# Designing an antibody Fv against a DNA starvation/stationary phase protection protein

The target, DNA starvation/stationary phase protection protein from Alphaproteobacteria: MTKATVESLKVGFSNTYALYLKTQNYHWNVKGPDFAQLHVFLEGQYQELAETVDDLAERIVTLGGKAPGSFREFQSLMTTNEAPEGSLSALEMIEDLLLSYATTISSLRDVLPHCSENTDAGTEDLISSVIGALEKKAWMLRAHLKQ

The starting heavy (HC) and light (LC) chains, each numbered sequentially: VH: QVQLQQSDAELVKPGASVKISCKASGYTLAGQPSHWVKQKPEQGLEWIGYILPKYELTKYNEKFKGKATLTADKSSSTAYMQLNSLTSEDSAVYFCKMDHFEYWGQGTTLTVSS VL: DIVMTQSQKFMSTSLGNRVSVTCKASQNVGFNVAWFQQKPGQSPKTLIYSAINRASGVPDRFTGSGSGTDFTLTINNVQSEDLAEYFCQQSLFGRLTFGGGTKLEIK

Backbone model:
Amino acid sequence: MTKATVESLKVGFSNTYALYLKTQNYHWNVKGPDFAQLHVFLEGQYQELAETVDDLAERIVTLGGKAPGSFREFQSLMTTNEAPEGSLSALEMIEDLLLSYATTISSLRDVLPHCSENTDAGTEDLISSVIGALEKKAWMLRAHLKQ
Amino acid sequence: QVQLQQSDAELVKPGASVKISCKASGYTLAGQPSHWVKQKPEQGLEWIGYILPKYELTKYNEKFKGKATLTADKSSSTAYMQLNSLTSEDSAVYFCKMDHFEYWGQGTTLTVSS
Amino acid sequence: DIVMTQSQKFMSTSLGNRVSVTCKASQNVGFNVAWFQQKPGQSPKTLIYSAINRASGVPDRFTGSGSGTDFTLTINNVQSEDLAEYFCQQSLFGRLTFGGGTKLEIK
């Protein structure tokens, strides 16, 4: 069992779960002229994030760890910001999601050195695939922003 | 080990411009927000803004719009802040700060004097 | 703008005592609060992130507590090197605001 790989993976997983919840929150709460498009778009994104969350949790278990599974555990492990309690515009929601994507991707990249140290090709492959998918979702979010 | 190295102290005249740099070593800054913070004695800390180069996102405190311009060079992992139309009120220590693990630069002292 | 208020600008204590520095947010910021230590002539040093998590290398005598609008940095067994100014910071939505600071003096 590689303790450093598991512990860093728990941080990345917890951030991904927080990102999933934030995306779902904004899917519920977005308002304005772009509601119909954004409501469907954000739904597609959190549905994909739910699959990513499951893949990461199951990798933790495969490596002999225990997947975090409570709000208390996520709060102690996550490094991304929570959604604000007040109202946000659609644009502000997109910008806030992009900040969370930056943090989440960075925390997943922090797993990669541990994979190399332990010749853990399975975790390295999963993390690389997850990062690529998250970067695509972030690009699609960024495309909603004006230059 | 992550470090943020800022450019040297500046002594400049009113009306001039200055460009302060903040170089990250130990990781790249393109995928993380780089924040800039102003500190004057007795006035505390003021957030100027951030730049997140990977997503082309820049955000400013309204107080500093027109005063500060944030840019970054992804290839050299260096963030920049340009301050324009300098007055004595701009004399302060300026810090860069990264969100990842809350790293702070050493600070750059700016003195605007006749 | 979210205003962060540190109601005590100065605090005085003795070695070995316990002190609490408080910070109040003008609206609910969840756990999105950090605490910094700044010594004269130095840059800030992160003590606590996410309201309750100790940063790497920070002694166990520093603890953070609170959520929502009310936050506390507690320093147990105060040491001479704890002579510094302490700031809270909120980071909600990537926009930073800072408390006014609390200067800790050690008798």

All structures here are predicted, and every effect on binding is computed from them rather than measured.

## Round 1: LC N32E

What does LC N32E do in CDR-L1?

Result: It ranks lower than the starting design, which remains the template. Glutamate keeps the hydrogen bond to target E82's backbone and adds one to N81. However, LC F31 and LC S91 lose hydrogen bonds to that same loop, perhaps because an acid sits awkwardly beside E82.

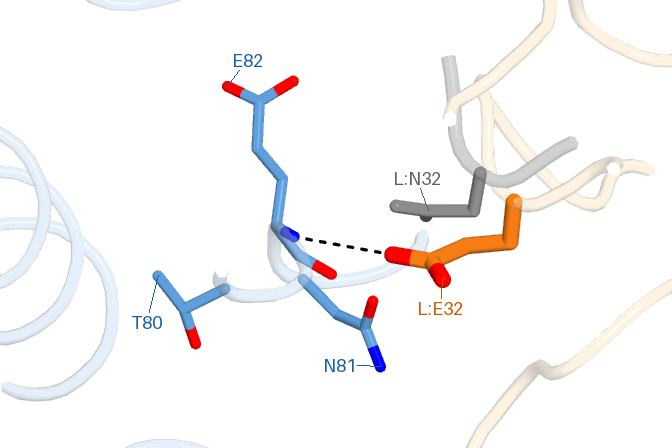
LC N32E beside target T80, N81 and E82, with the old side chain gray, the new one orange and target residues blue. These views use one predicted model apiece and draw its polar contacts as dashes; the discussion ignores those that don't recur across predictions.

## Round 2: LC stays as it is, HC Y55H

How does HC Y55H fare in CDR-H2?

Result: It is predicted to weaken binding greatly and is dropped. Tyrosine lies against the target's helical residues L98, A102, A138 and R142. Histidine hydrogen-bonds to R142 and still touches L98, but loses both alanines. The smaller, more polar ring probably covers this surface poorly.

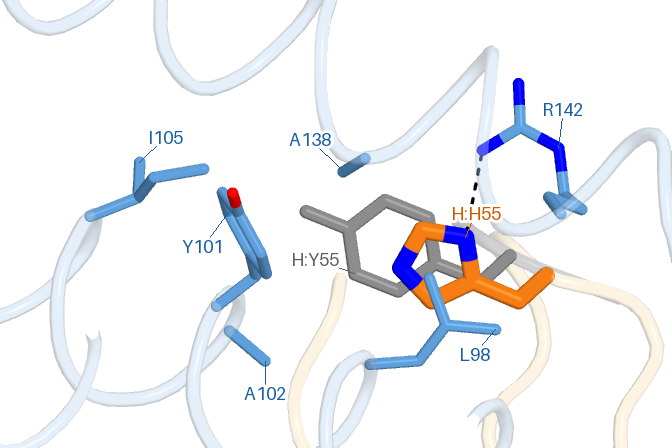
HC Y55H among target L98, A102, A138 and R142.

## Round 3: LC F93H

What follows from LC F93H in CDR-L3?

Result: The design ranks worse, so phenylalanine stays. Histidine replaces packing against target D96 with a hydrogen bond and touches P84 and L88, while LC F31 and LC S91 lose hydrogen bonds. A polar ring may be ill suited to those nonpolar neighbors.

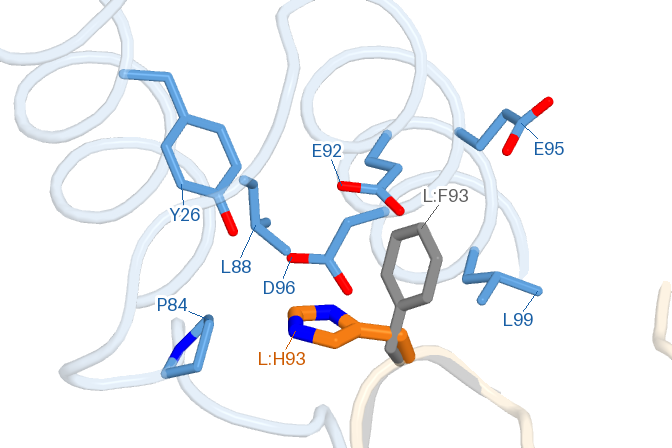
LC F93H near target P84, L88 and D96.

## Round 4: HC G31E

What is the effect of HC G31E in CDR-H1?

Result: The substitution is computed to be favorable and enters the template. Glycine only grazes target A102, whereas glutamate forms a salt bridge with R109. That charge pairing apparently outweighs the hydrogen bonds that LC F31 and LC N32 lose to target E82.

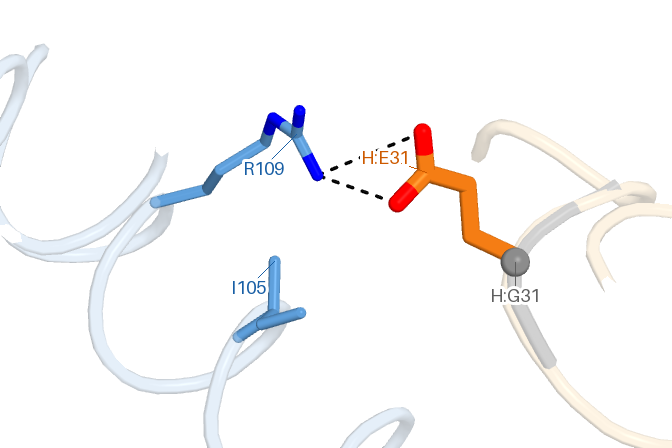
HC G31E near target I105 and R109.

## Round 5: LC N28H

Does LC N28H matter in CDR-L1?

Result: The ranking is about the same, and asparagine stays. Both side chains rest against target E85 and hydrogen-bond to it, so either donor seems adequate.

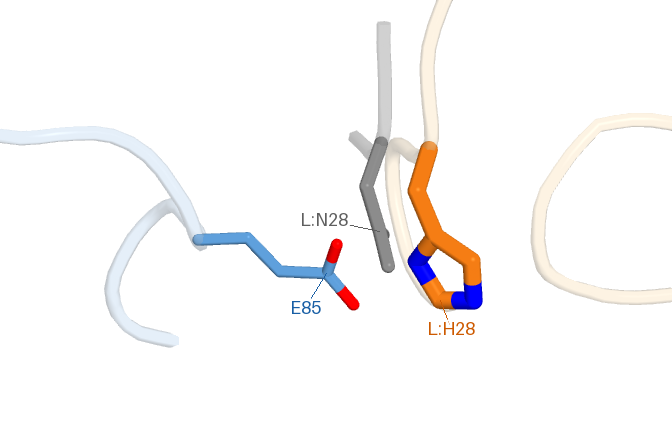
LC N28H beside target E85.

## Round 6: HC Y55N

What happens with HC Y55N?

Result: It is far inferior by the score and is discarded. No reliable pose emerges, so asparagine's contacts cannot be read. As with histidine, losing tyrosine's broad coverage of target L98, A102, A138 and R142 is the likely cost.

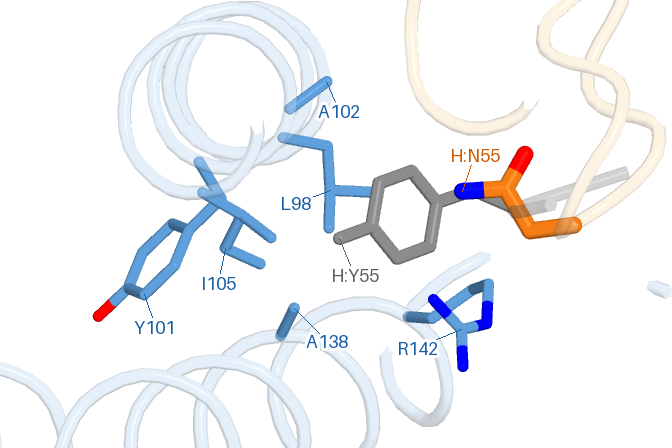
HC Y55N with target L98, A102, A138 and R142.

## Round 7: LC F93L

How does LC F93L compare with the template?

Result: It ranks far higher and is carried forward. Leucine touches target P84, L88 and D96, just as phenylalanine does in the template, so these contacts alone do not explain the gain. A compact aliphatic chain may fit better than either ring. Elsewhere, LC F31 reaches target M78 and regains its backbone hydrogen bond to E82.

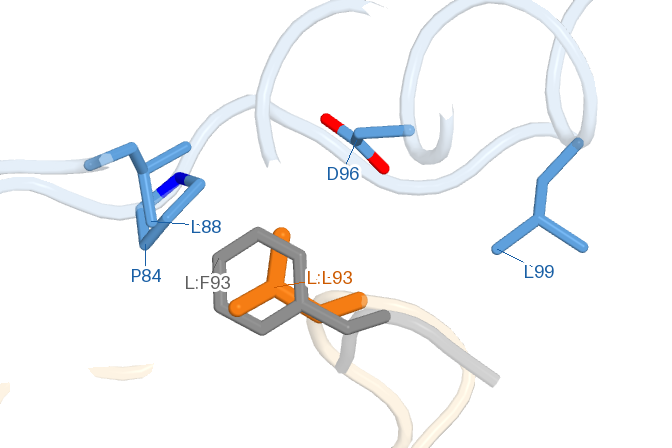
LC F93L among target P84, L88, D96 and L99.

## Round 8: HC L52M

What does HC L52M change in CDR-H2?

Result: Binding is predicted to weaken, and leucine stays. Leucine sits against target A102, while methionine shifts to L99, and HC Q32 loses its hydrogen bond to A102's backbone. Both side chains are hydrophobic, which suggests that shape matters here.

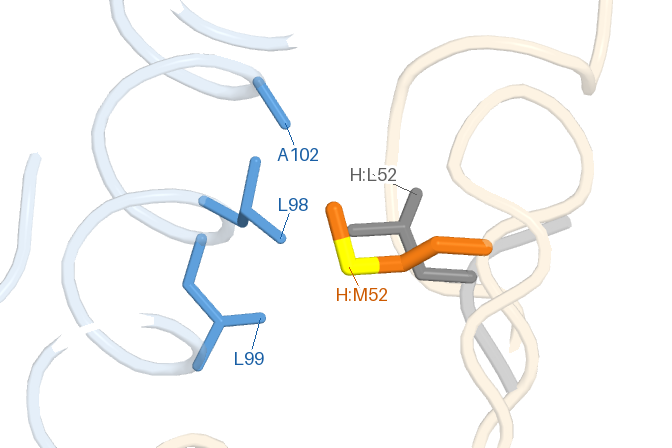
HC L52M near target L98, L99 and A102.

## Round 9: HC P33I and HC E56Q

What comes of pairing HC P33I in CDR-H1 with HC E56Q in CDR-H2?

Result: The pair ranks better, and both join the template. Isoleucine settles against target L99, which proline hardly reaches. Glutamine hydrogen-bonds to target R142, whereas the template's glutamate only brushes Q147, having lost the salt bridge to R142 seen in the starting design. Either the hydrophobic contact or the hydrogen bond could help, and their effects cannot be separated.

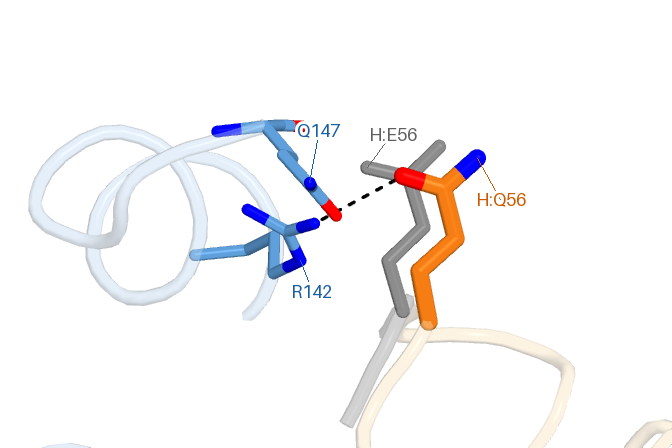
HC E56Q near target R142 and Q147.

## Round 10: HC F101Y

What does HC F101Y do in CDR-H3?

Result: The computed effect is roughly neutral, leaving the template unchanged. Phenylalanine skims target D110, and tyrosine's hydroxyl hydrogen-bonds to it. Such a bond may gain little over those both groups could make with water.

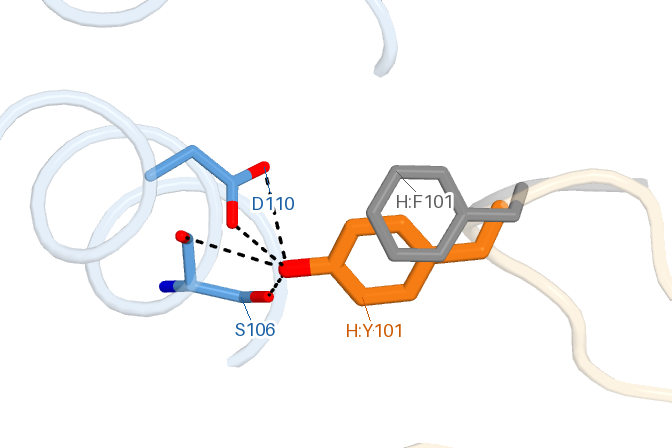
HC F101Y near target S106 and D110.

## Round 11: HC L57Y and LC I52N

How do HC L57Y in CDR-H2 and LC I52N in CDR-L2 fare together?

Result: They rank level with the template, and neither is kept. Tyrosine retains leucine's contact with target E95, adds a hydrogen bond to it, and reaches R142, L145 and Q147. Asparagine gives up most of isoleucine's contact with target Q75. A gain may offset a loss, or both may matter little.

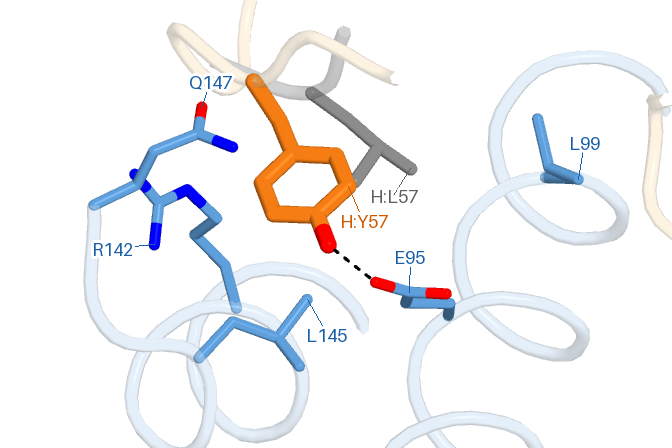
HC L57Y among target E95, R142, L145 and Q147.

## Round 12: HC E31R and HC L57I

What happens when HC E31R accompanies HC L57I?

Result: The combination is computed to be strongly unfavorable and is set aside. Arginine replaces the salt bridge to target R109 with a positive charge beside it, while isoleucine touches L98 instead of E95. Repulsion would fit round 4, but neither substitution is tested alone.

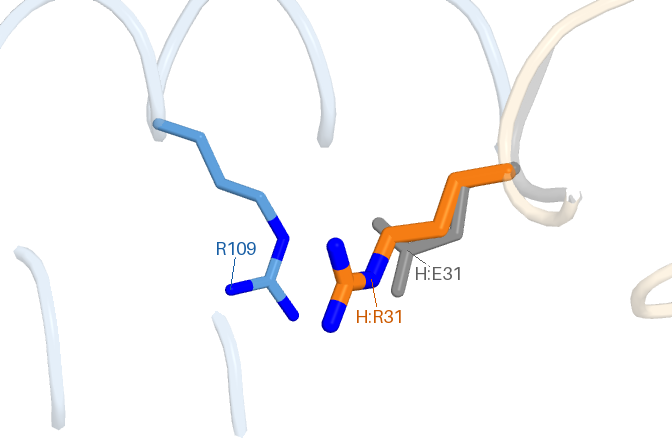
HC E31R beside target R109.

## Round 13: HC F101N

What is the effect of HC F101N?

Result: Predicted binding hardly changes, so phenylalanine remains. Asparagine likewise makes only glancing contact with target D110. With three side chains ranking alike, this position appears to contribute little.

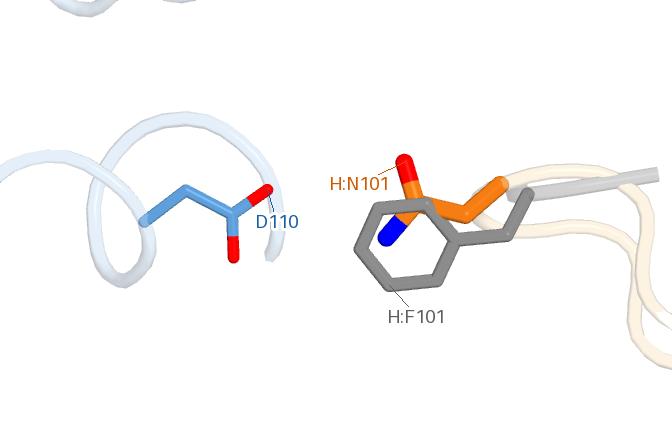
HC F101N near target D110.

## Round 14: LC S91V

How does LC S91V fare in CDR-L3?

Result: It ranks lower and is not adopted. Serine hydrogen-bonds to target N81 through both its backbone and its side chain, whereas valine merely rests against it. The amide of N81 probably needs a polar partner.

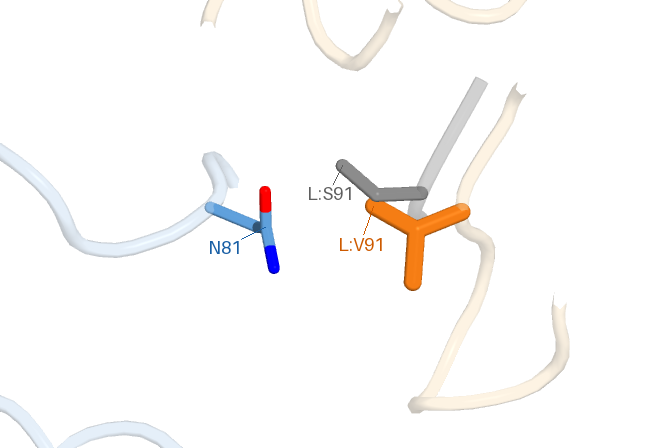
LC S91V beside target N81.

## Round 15: HC Y27F

Does HC Y27F matter in CDR-H1?

Result: The score is essentially unchanged, and tyrosine stays. It scarcely reaches target S106, and phenylalanine makes no consistent contact, so the hydroxyl seems dispensable.

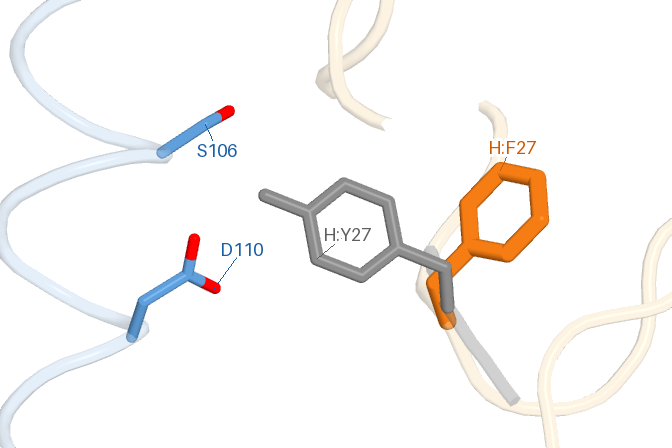
HC Y27F near target S106 and D110.

## The resulting design

The best design carries HC G31E, HC P33I, HC E56Q and LC F93L. It ranks far higher than the start, with a confidently predicted interface.

Its sequence: VH: QVQLQQSDAELVKPGASVKISCKASGYTLAEQISHWVKQKPEQGLEWIGYILPKYQLTKYNEKFKGKATLTADKSSSTAYMQLNSLTSEDSAVYFCKMDHFEYWGQGTTLTVSS VL: DIVMTQSQKFMSTSLGNRVSVTCKASQNVGFNVAWFQQKPGQSPKTLIYSAINRASGVPDRFTGSGSGTDFTLTINNVQSEDLAEYFCQQSLLGRLTFGGGTKLEIK

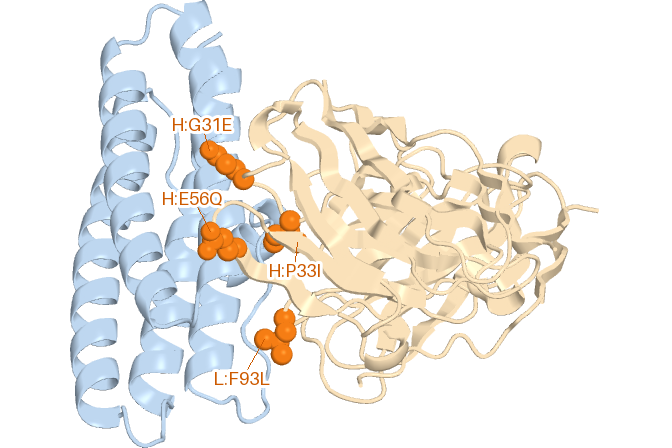
The final complex, with the target pale blue, the binder pale orange and side chains that differ from the start as orange spheres.

## What this target wants

On the target's helices, the predictions favor tyrosine at HC 55 covering L98, A102 and A138, leucine at HC 52 against A102, and glutamate at HC 31 facing R109. Isoleucine at HC 33 and glutamine at HC 56 are favored as a pair, meeting target L99 and R142. Salt bridges from HC K54 to target E135 and from HC K59 to target E95 persist but are untested.

Around the target's loop, the predictions favor leucine at LC 93 against P84 and L88, serine at LC 91 for N81, and neutral asparagine at LC 32 beside E82. HC 27, HC 101 and LC 28 tolerate the alternatives tried.

The computed rankings argue against smaller polar residues at HC 55, methionine at HC 52, histidine at LC 93, valine at LC 91, glutamate at LC 32 and, probably, a positive charge at HC 31. An extra hydrogen bond alone does not reliably improve predicted binding, and matching the local shape and charge appears to matter more.